The target is the protein component of ribonuclease P from Actinomycetes, part of the enzyme that matures tRNA. The site is an arginine-rich surface built around the target's helix from S11 to R19, with neighbouring strands supplying R23, F44, I45 and R83, and S47, K48 and A49 along one edge.

Target sequence: MLAPSQRIGHSRDFTRAVRHGRRVRRGHLVAHIAPADEMTRCGFIVSKAVGNSVIRHRVTRRLRALCHDQYADLPPSSLVVLRALPSAGAASFDALRADLRQIAGTVRTR

The binder is a nanobody, numbered sequentially rather than by an antibody scheme, and it starts as: QVQLVESGGGLVQAGGSLRLSCAASGSIEDAIMMGWYRQAPGKQRELVAAIIGNGSINYADSVKGRFTLSRDNAKNTVYLQMNSLKPEDTAVYYCNVLFENDYWGQGTQVTVSS

Modelled complex:
């Protein structure tokens, strides 16, 4: 589970990452990545296109768990907003895990 | 493609109110972000207010407490309620909806006279 200090807490940071951040798409996920002042912070966008409220809550929980498990592999001092594509609602946990690993790998080589 | 049509602009005395509407030609339910930007003559286009896909709303500091952003997904419409208007709010106001592509309206003039 992500600590409160590891989550994006301000809507202006979401806006900055989404509007101006580097965009990396893999599988069922898009990452929006922008610089942060201190530690890396994660945020999540799961729209109604993903599914009903039950499905959206489940996808959000899975992405939080994945960010926690892969936290050391994320870019340092960054805002990382993970946006679920509509197909994420039907994706397995392992598929989402692989997507985030591919995103982290792409960001680290660039 | 999504077309955006703004309405509700006009001339208003300082301290007055206006409500801007932005009607989209298609669903805005899954937009990454939607809201309003403005551009005064000789100035850069700046964010006024935006709803992010997670539901949070970002307001420019200069409009906090005076402007309220809302949406009606059933009508594919975004609203900006502007209260306590000041001459420095004078600008062309642009509706913006971001999907994978960026969509902009043609703009609506708001003029606040003293």
């Amino acid at each position: 589970m992500l600590a409160p200090s590891q989550r994006i807490g301000h809507s202006r940071d979401f806006t900055r990452a989404v509007r101006h951040g580097r965009r990396v798409r893999r599988g069922h996920l898009v990452a929006h990545i922008a610089p942060a002042d201190e530690m890396t912070r994660c945020g999540f966008i799961v729209s109604k296109a993903v599914g009903n409220s039950v499905i959206r809550h489940r996808v959000t929980r899975r992405l939080r768990a994945l960010c926690h498990d892969q936290y050391a592999d994320l870019p340092p001092s960054s805002l990382v907003v993970l946006r679920a594509l509509p197909s994420a609602g039907a994706a397995s946990f392992d598929a989402l895990r692989a997507d985030l690993r591919q995103i982290a790998g792409t960001v680290r080589t660039r | 493609q999504v077309q955006l049509v703004e309405s509700g602009g006009g001339l208003v005395q300082a301290g007055g109110s206006l409500r801007l509407s932005c009607a989209a030609s298609g669903s805005i339910e899954d937009a990454i972000m939607m809201g309003w930007y403005r551009q005064a003559p000789g100035k850069q286009r700046e964010l006024v207010a935006a709803i992010i896909g997670n539901g949070s709303i970002n307001y420019a500091d200069s409009v906090k407490g005076r402007f309220t952003l809302s949406r009606d997904n059933a009508k594919n419409t975004v609203y900006l309620q502007m209260n306590s208007l000041k001459p420095e709010d004078t600008a062309v106001y642009y509706c913006n909806v971001l999907f994978e592509n960026d969509y902009w309206g043609q703009g609506t003039q708001v003029t606040v006279s003293s």

All structures and binding outcomes here come from prediction, not measurement. Each mutant is compared with its parent, the best design up to that point.

The I52→V, N96→L mutant looks like a far worse binder than the parent, with no reliable pose predicted. I52 in CDR2 nestles against the target's S11, F14, T15 and I45, while N96 in CDR3 hydrogen-bonds to its R19. Valine may underfill the first spot, and leucine's side chain cannot make that bond.

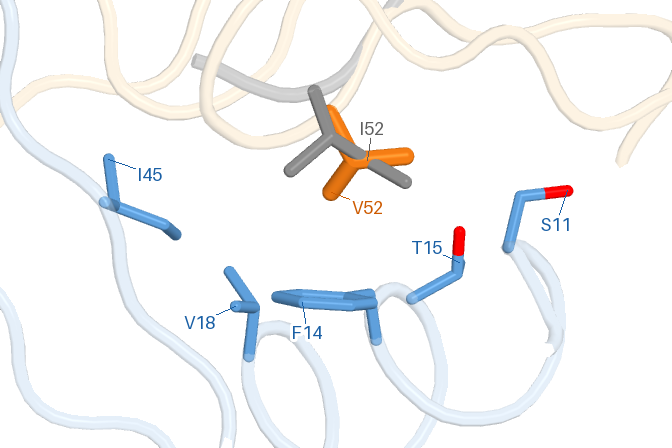
I52→V overlaid on the parent's pose near target S11, F14, T15, V18 and I45, with the old side chain gray, the new orange and target residues blue. Each close-up shows one of several predicted models, with close polar atoms joined by dashes; the text goes by what most predictions agree on, which may be fewer bonds.

Next come I32→P and N54→A. Predicted binding falls sharply, and the model cannot settle on a placement. I32 in CDR1 rests on the target's V18 and R83, and N54 in CDR2 on its F14. Both replacements offer less surface, and proline may also distort the loop.

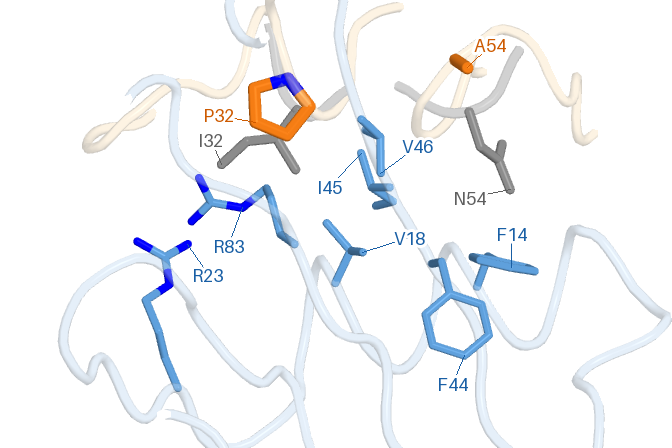
I32→P and N54→A overlaid on the parent's pose near target F14, V18, I45 and R83.

With I52→L and N58→G, the nanobody is expected to bind far less tightly, and its position becomes uncertain. Leucine branches differently and may fit poorly against the target's F14 and I45. Glycine removes a CDR2 side chain that touches target S11 and R12 and hydrogen-bonds to T15.

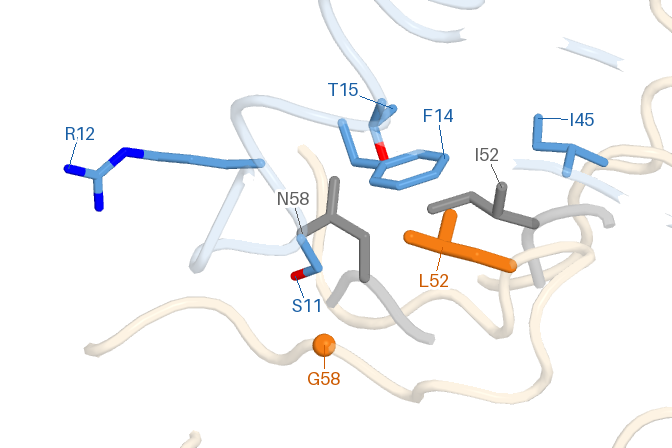
I52→L and N58→G beside target S11, R12, F14, T15 and I45.

Take N54→R with N96→H. The pair badly hurts predicted binding, leaving no dependable pose. A long cation replaces the compact amide beside F14 of an already basic target, and histidine may not reproduce asparagine's hydrogen bond to target R19.

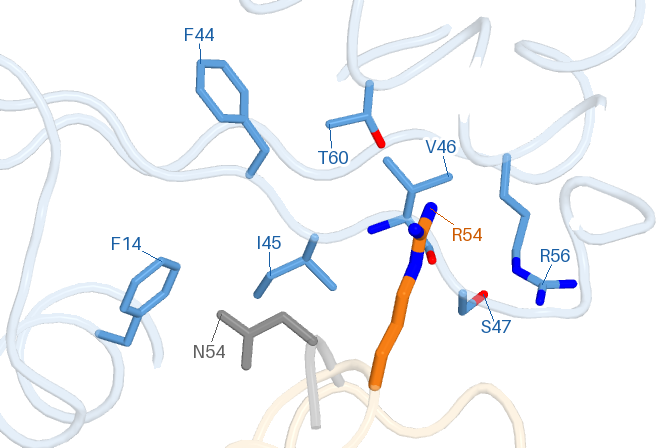
N54→R overlaid on the parent's pose near target F14, F44, I45 and V46.

The D30→E, I32→F mutant is predicted to be a worse binder, with its docking unresolved. D30 in CDR1 lies against the target's A49, and glutamate keeps the charge but reaches further. Phenylalanine may be too broad for isoleucine's place against target V18 and R83.

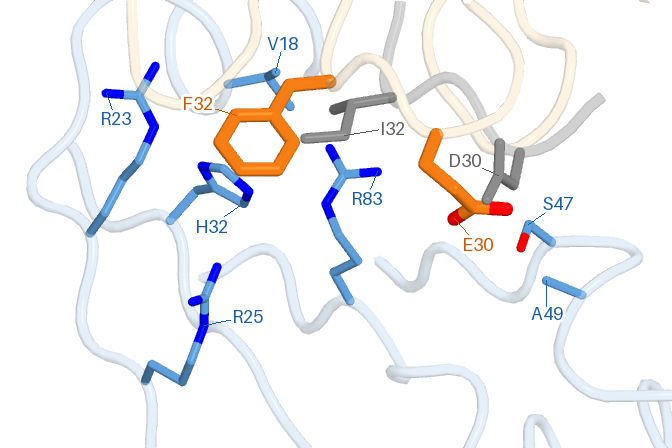
D30→E and I32→F beside target V18, S47, A49 and R83.

Now consider L98→S and D102→G, both in CDR3. Modelled binding is greatly diminished, and no convincing complex forms. L98 only grazes the target's V18, R19 and R23, whereas D102 forms a salt bridge with R19. Losing that charge pair is the more obvious cost, though either substitution could contribute.

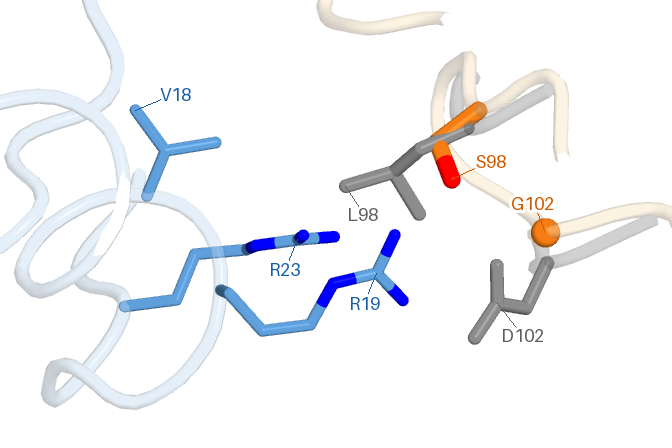
L98→S and D102→G overlaid on the parent's pose near target V18, R19 and R23.

With N54→V and E100→N, we expect much weaker binding, and the pose is unreliable. E100 in CDR3 pairs with the target's R23 and R83, salt bridges that neutral asparagine cannot make. Valine is greasier than asparagine, but evidently does not compensate beside target F14.

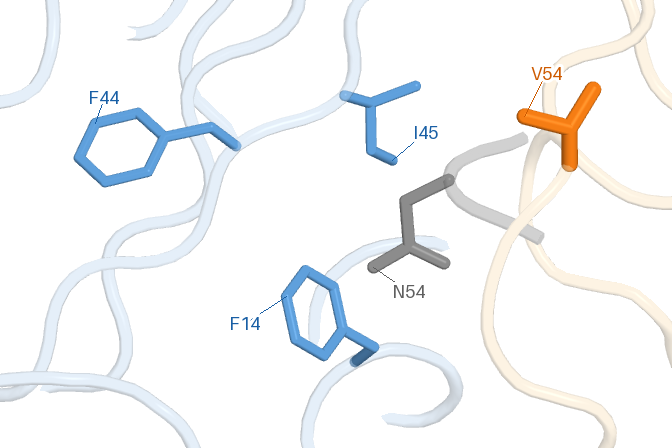
N54→V overlaid on the parent's pose near target F14, F44 and I45.

Let's turn to I32→W and M33→Y. They severely damage predicted binding, with no clear placement. These CDR1 neighbours cover the target's helix, I32 at V18 and M33 at T15 and R19, and two rigid aromatics may crowd it.

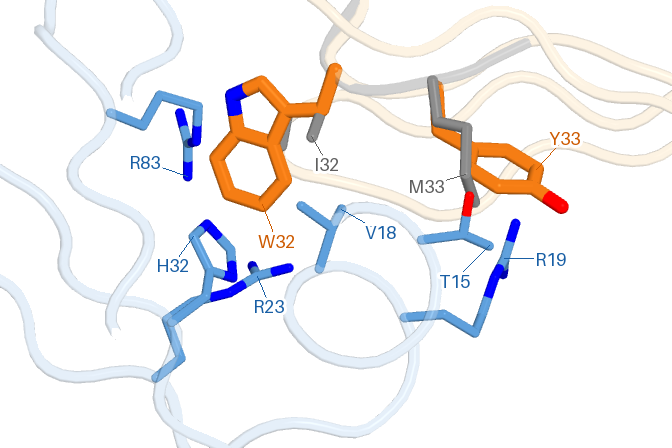
I32→W and M33→Y overlaid on the parent's pose near target T15, V18, R19 and R83.

The L98→R, F99→Q mutant looks far worse in the prediction, which yields no trustworthy pose. Both original residues merely brush the target, so lost contacts explain little. An arginine near target R19 and R23 could be repelled, or CDR3 may need these hydrophobic residues for its shape.

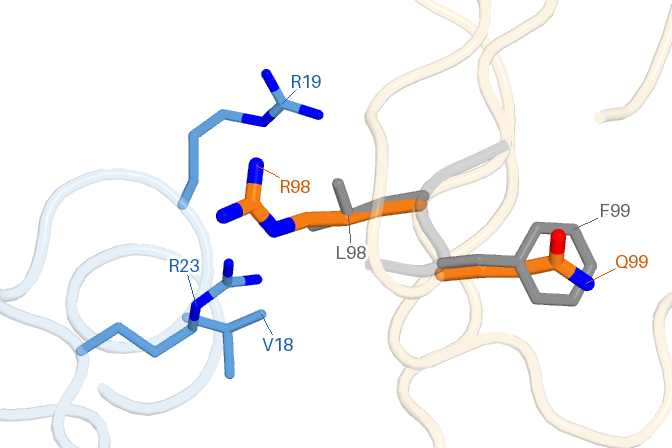
L98→R and F99→Q beside target V18, R19 and R23.

Here we have N58→D and E100→D. Predicted binding is enhanced, and this mutant becomes the parent. D58 still touches the target's S11 and R12 and hydrogen-bonds to T15. D100 keeps the salt bridges to target R23 and R83 and the backbone hydrogen bond to R23, while the binder's I52 loses touch with target T15. The contacts hardly explain the gain, but a new negative charge near target R12 plausibly helps.

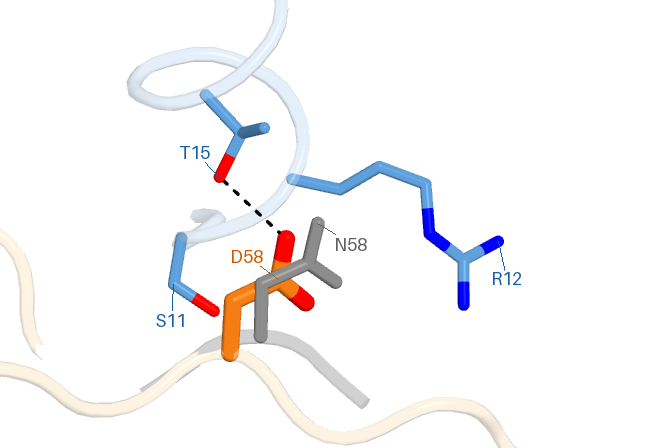
N58→D beside target S11, R12 and T15.

With M33→L and S56→R, the binder is expected to bind more tightly, and both are carried forward. Position 33 trades the target's T15 for V18, a natural partner for leucine, and still touches R19. In CDR2, S56 only skims target S11, but arginine reaches F14 and hydrogen-bonds to the G9 backbone. The binder's N54 also gains a hydrogen bond to the backbone of target F44. A cation can apparently suit this basic protein when it finds specific partners.

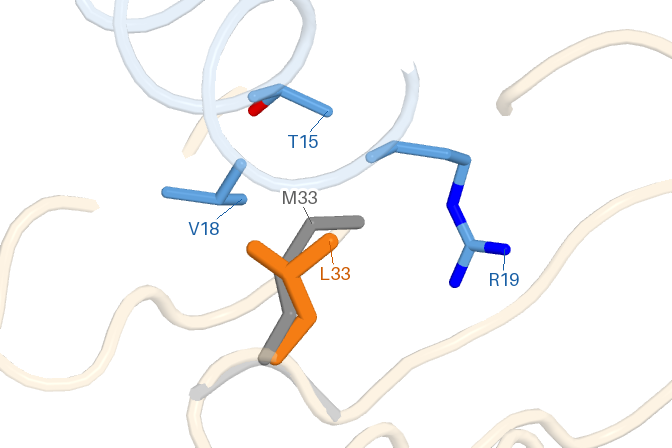
M33→L beside target T15, V18 and R19.

Take R56→S with D58→G. They hurt predicted binding greatly. Serine gives up the target's G9 and F14 and makes no lasting contact. In this parent D58 also forms a salt bridge with target R12, and glycine loses both that and the T15 hydrogen bond, only grazing S11. CDR2 thus sheds two likely anchors at once.

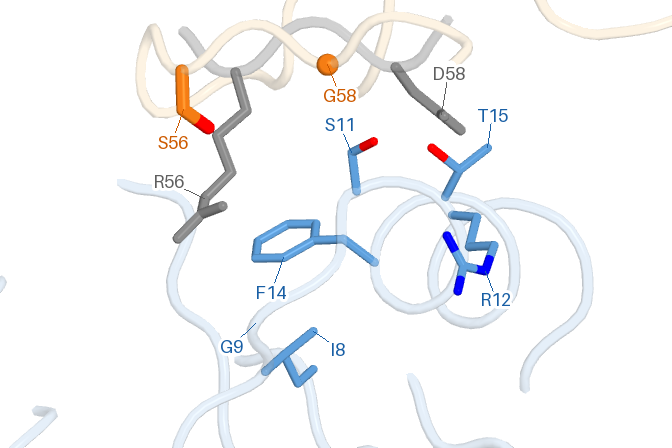
R56→S and D58→G beside target G9, S11, R12, F14 and T15.

The I32→F, L33→Q mutant looks like a much poorer binder, and the model cannot place it with confidence. Both original side chains lie on the target's V18. A bulky ring and a polar amide probably cover that hydrophobic spot less well.

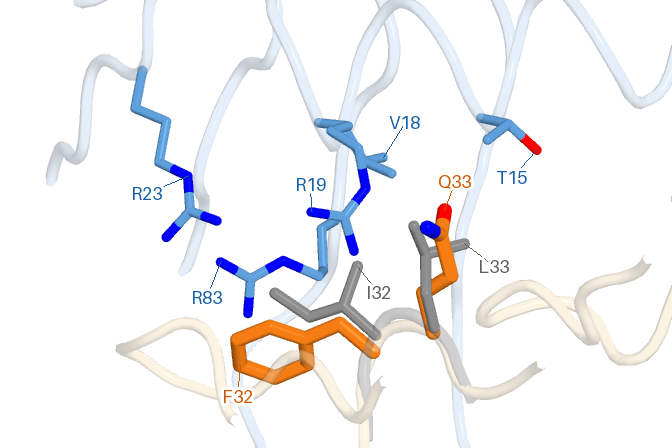
I32→F and L33→Q overlaid on the parent's pose near target V18, R19 and R83.

Next are E29→L and Y59→R. Modelled binding improves, giving a new parent. In CDR1, E29 leans on the target's K48, whereas L29 rests on A49 and makes a backbone hydrogen bond to S47. The binder's D30 picks up a hydrogen bond to target S47 and contact with A49. Position 59 in CDR2 keeps its backbone hydrogen bond to target R12. The visible changes suggest a better-seated CDR1, though neither substitution is tested alone.

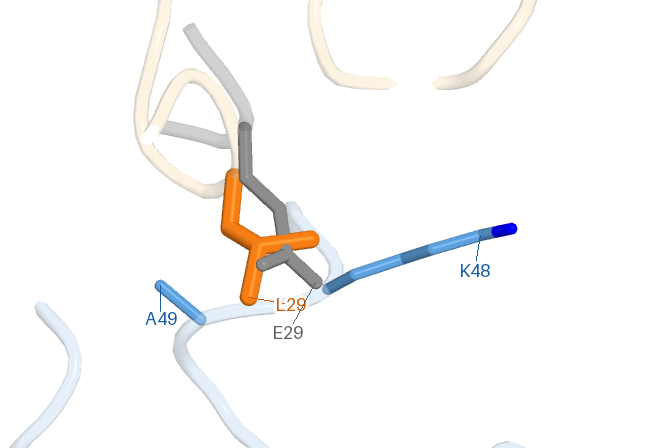
E29→L beside target K48 and A49.

With I32→D and L98→V, binding is expected to be far weaker. Yet D32 retains the target's V18 and R83, adding a hydrogen bond to H32 and a salt bridge to R83. V98 stays on target V18, and the binder's L33 and W104 gain contacts with target T15 and R19 respectively. However, the binder's D100 loses its salt bridge to target R23. That loss, and the cost of stripping water from a carboxylate beside a valine, may outweigh the new bonds.

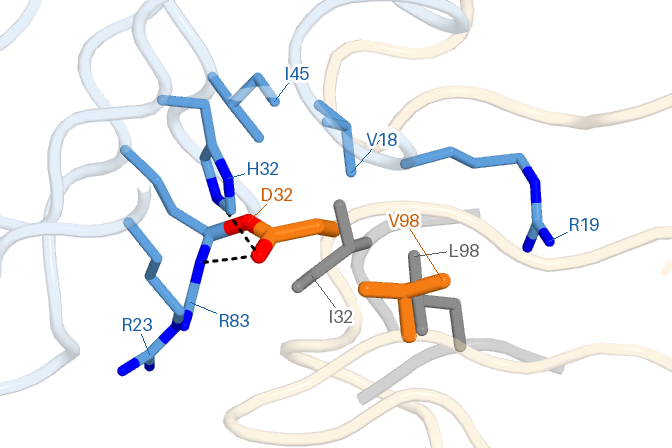
I32→D and L98→V beside target V18, R23, H32 and R83.

Let's look at N96→Q and D102→Q. They hurt predicted binding. The longer Q96 loses its hydrogen bond and scarcely reaches the target's R19, while Q102 reduces a salt bridge with that arginine to a hydrogen bond. The binder's L33 gains contact with target T15, apparently too little to compensate.

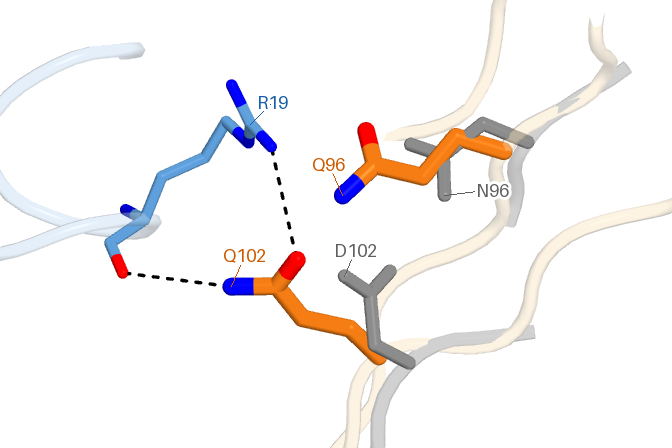
N96→Q and D102→Q beside target R19.

The L33→W, F99→L mutant is predicted to bind less well than the parent. Leucine 33 now touches only the target's V18, while tryptophan spans T15, V18 and R19 and hydrogen-bonds to T15. The binder's framework D61 also gains a salt bridge to target R12. But L99 gives up a glancing contact with target R23, and the binder's D100 loses its salt bridge there. Either substitution might unsettle CDR3.

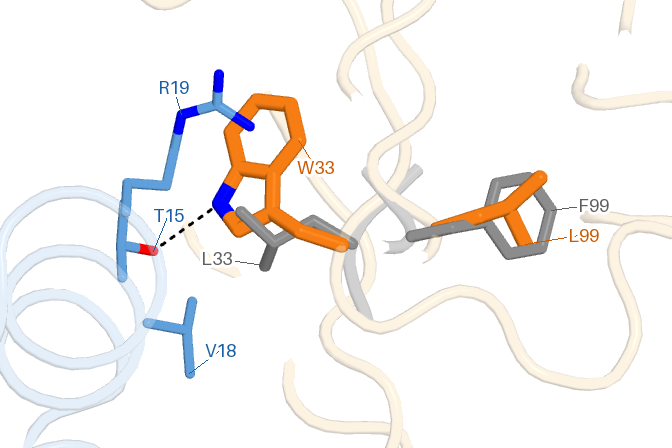
L33→W and F99→L beside target T15, V18 and R19.

The best design overall carries E29→L, M33→L, S56→R, N58→D, Y59→R and E100→D. It is predicted to bind far better than the starting nanobody, with a confidently modelled interface.

Final sequence: QVQLVESGGGLVQAGGSLRLSCAASGSILDAILMGWYRQAPGKQRELVAAIIGNGRIDRADSVKGRFTLSRDNAKNTVYLQMNSLKPEDTAVYYCNVLFDNDYWGQGTQVTVSS

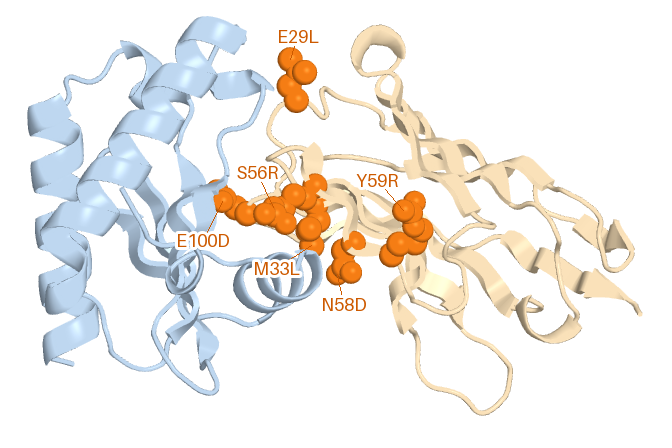
The final complex, with the target pale blue, the binder pale orange and side chains that differ from the start as orange spheres.

The predictions favor a binder that meets this target's arginines with short acidic side chains: D58 for target R12, D100 for R23 and R83, and D102 for R19. The binder's N96 and framework Y37 add hydrogen bonds to that last arginine. Between the charges they favor medium aliphatic residues, with I32, L33 and L98 on target V18, and I52 against target F14 and I45.

Backbone hydrogen bonds secure the edges. The binder's N54 and R56 reach the main chain of target F44 and G9, while its positions 57, 59 and 29 make backbone bonds with target S11, R12 and S47, the last also held by the binder's D30.

Since every substitution is tested in a pair, individual preferences remain inferences. Still, the predictions argue against removing the binder's acids at 58, 100 and 102, putting aromatic or polar residues at 32 and 33, or replacing I52, N54 or N96. They also discourage adding contacts at the expense of the salt bridge to target R23.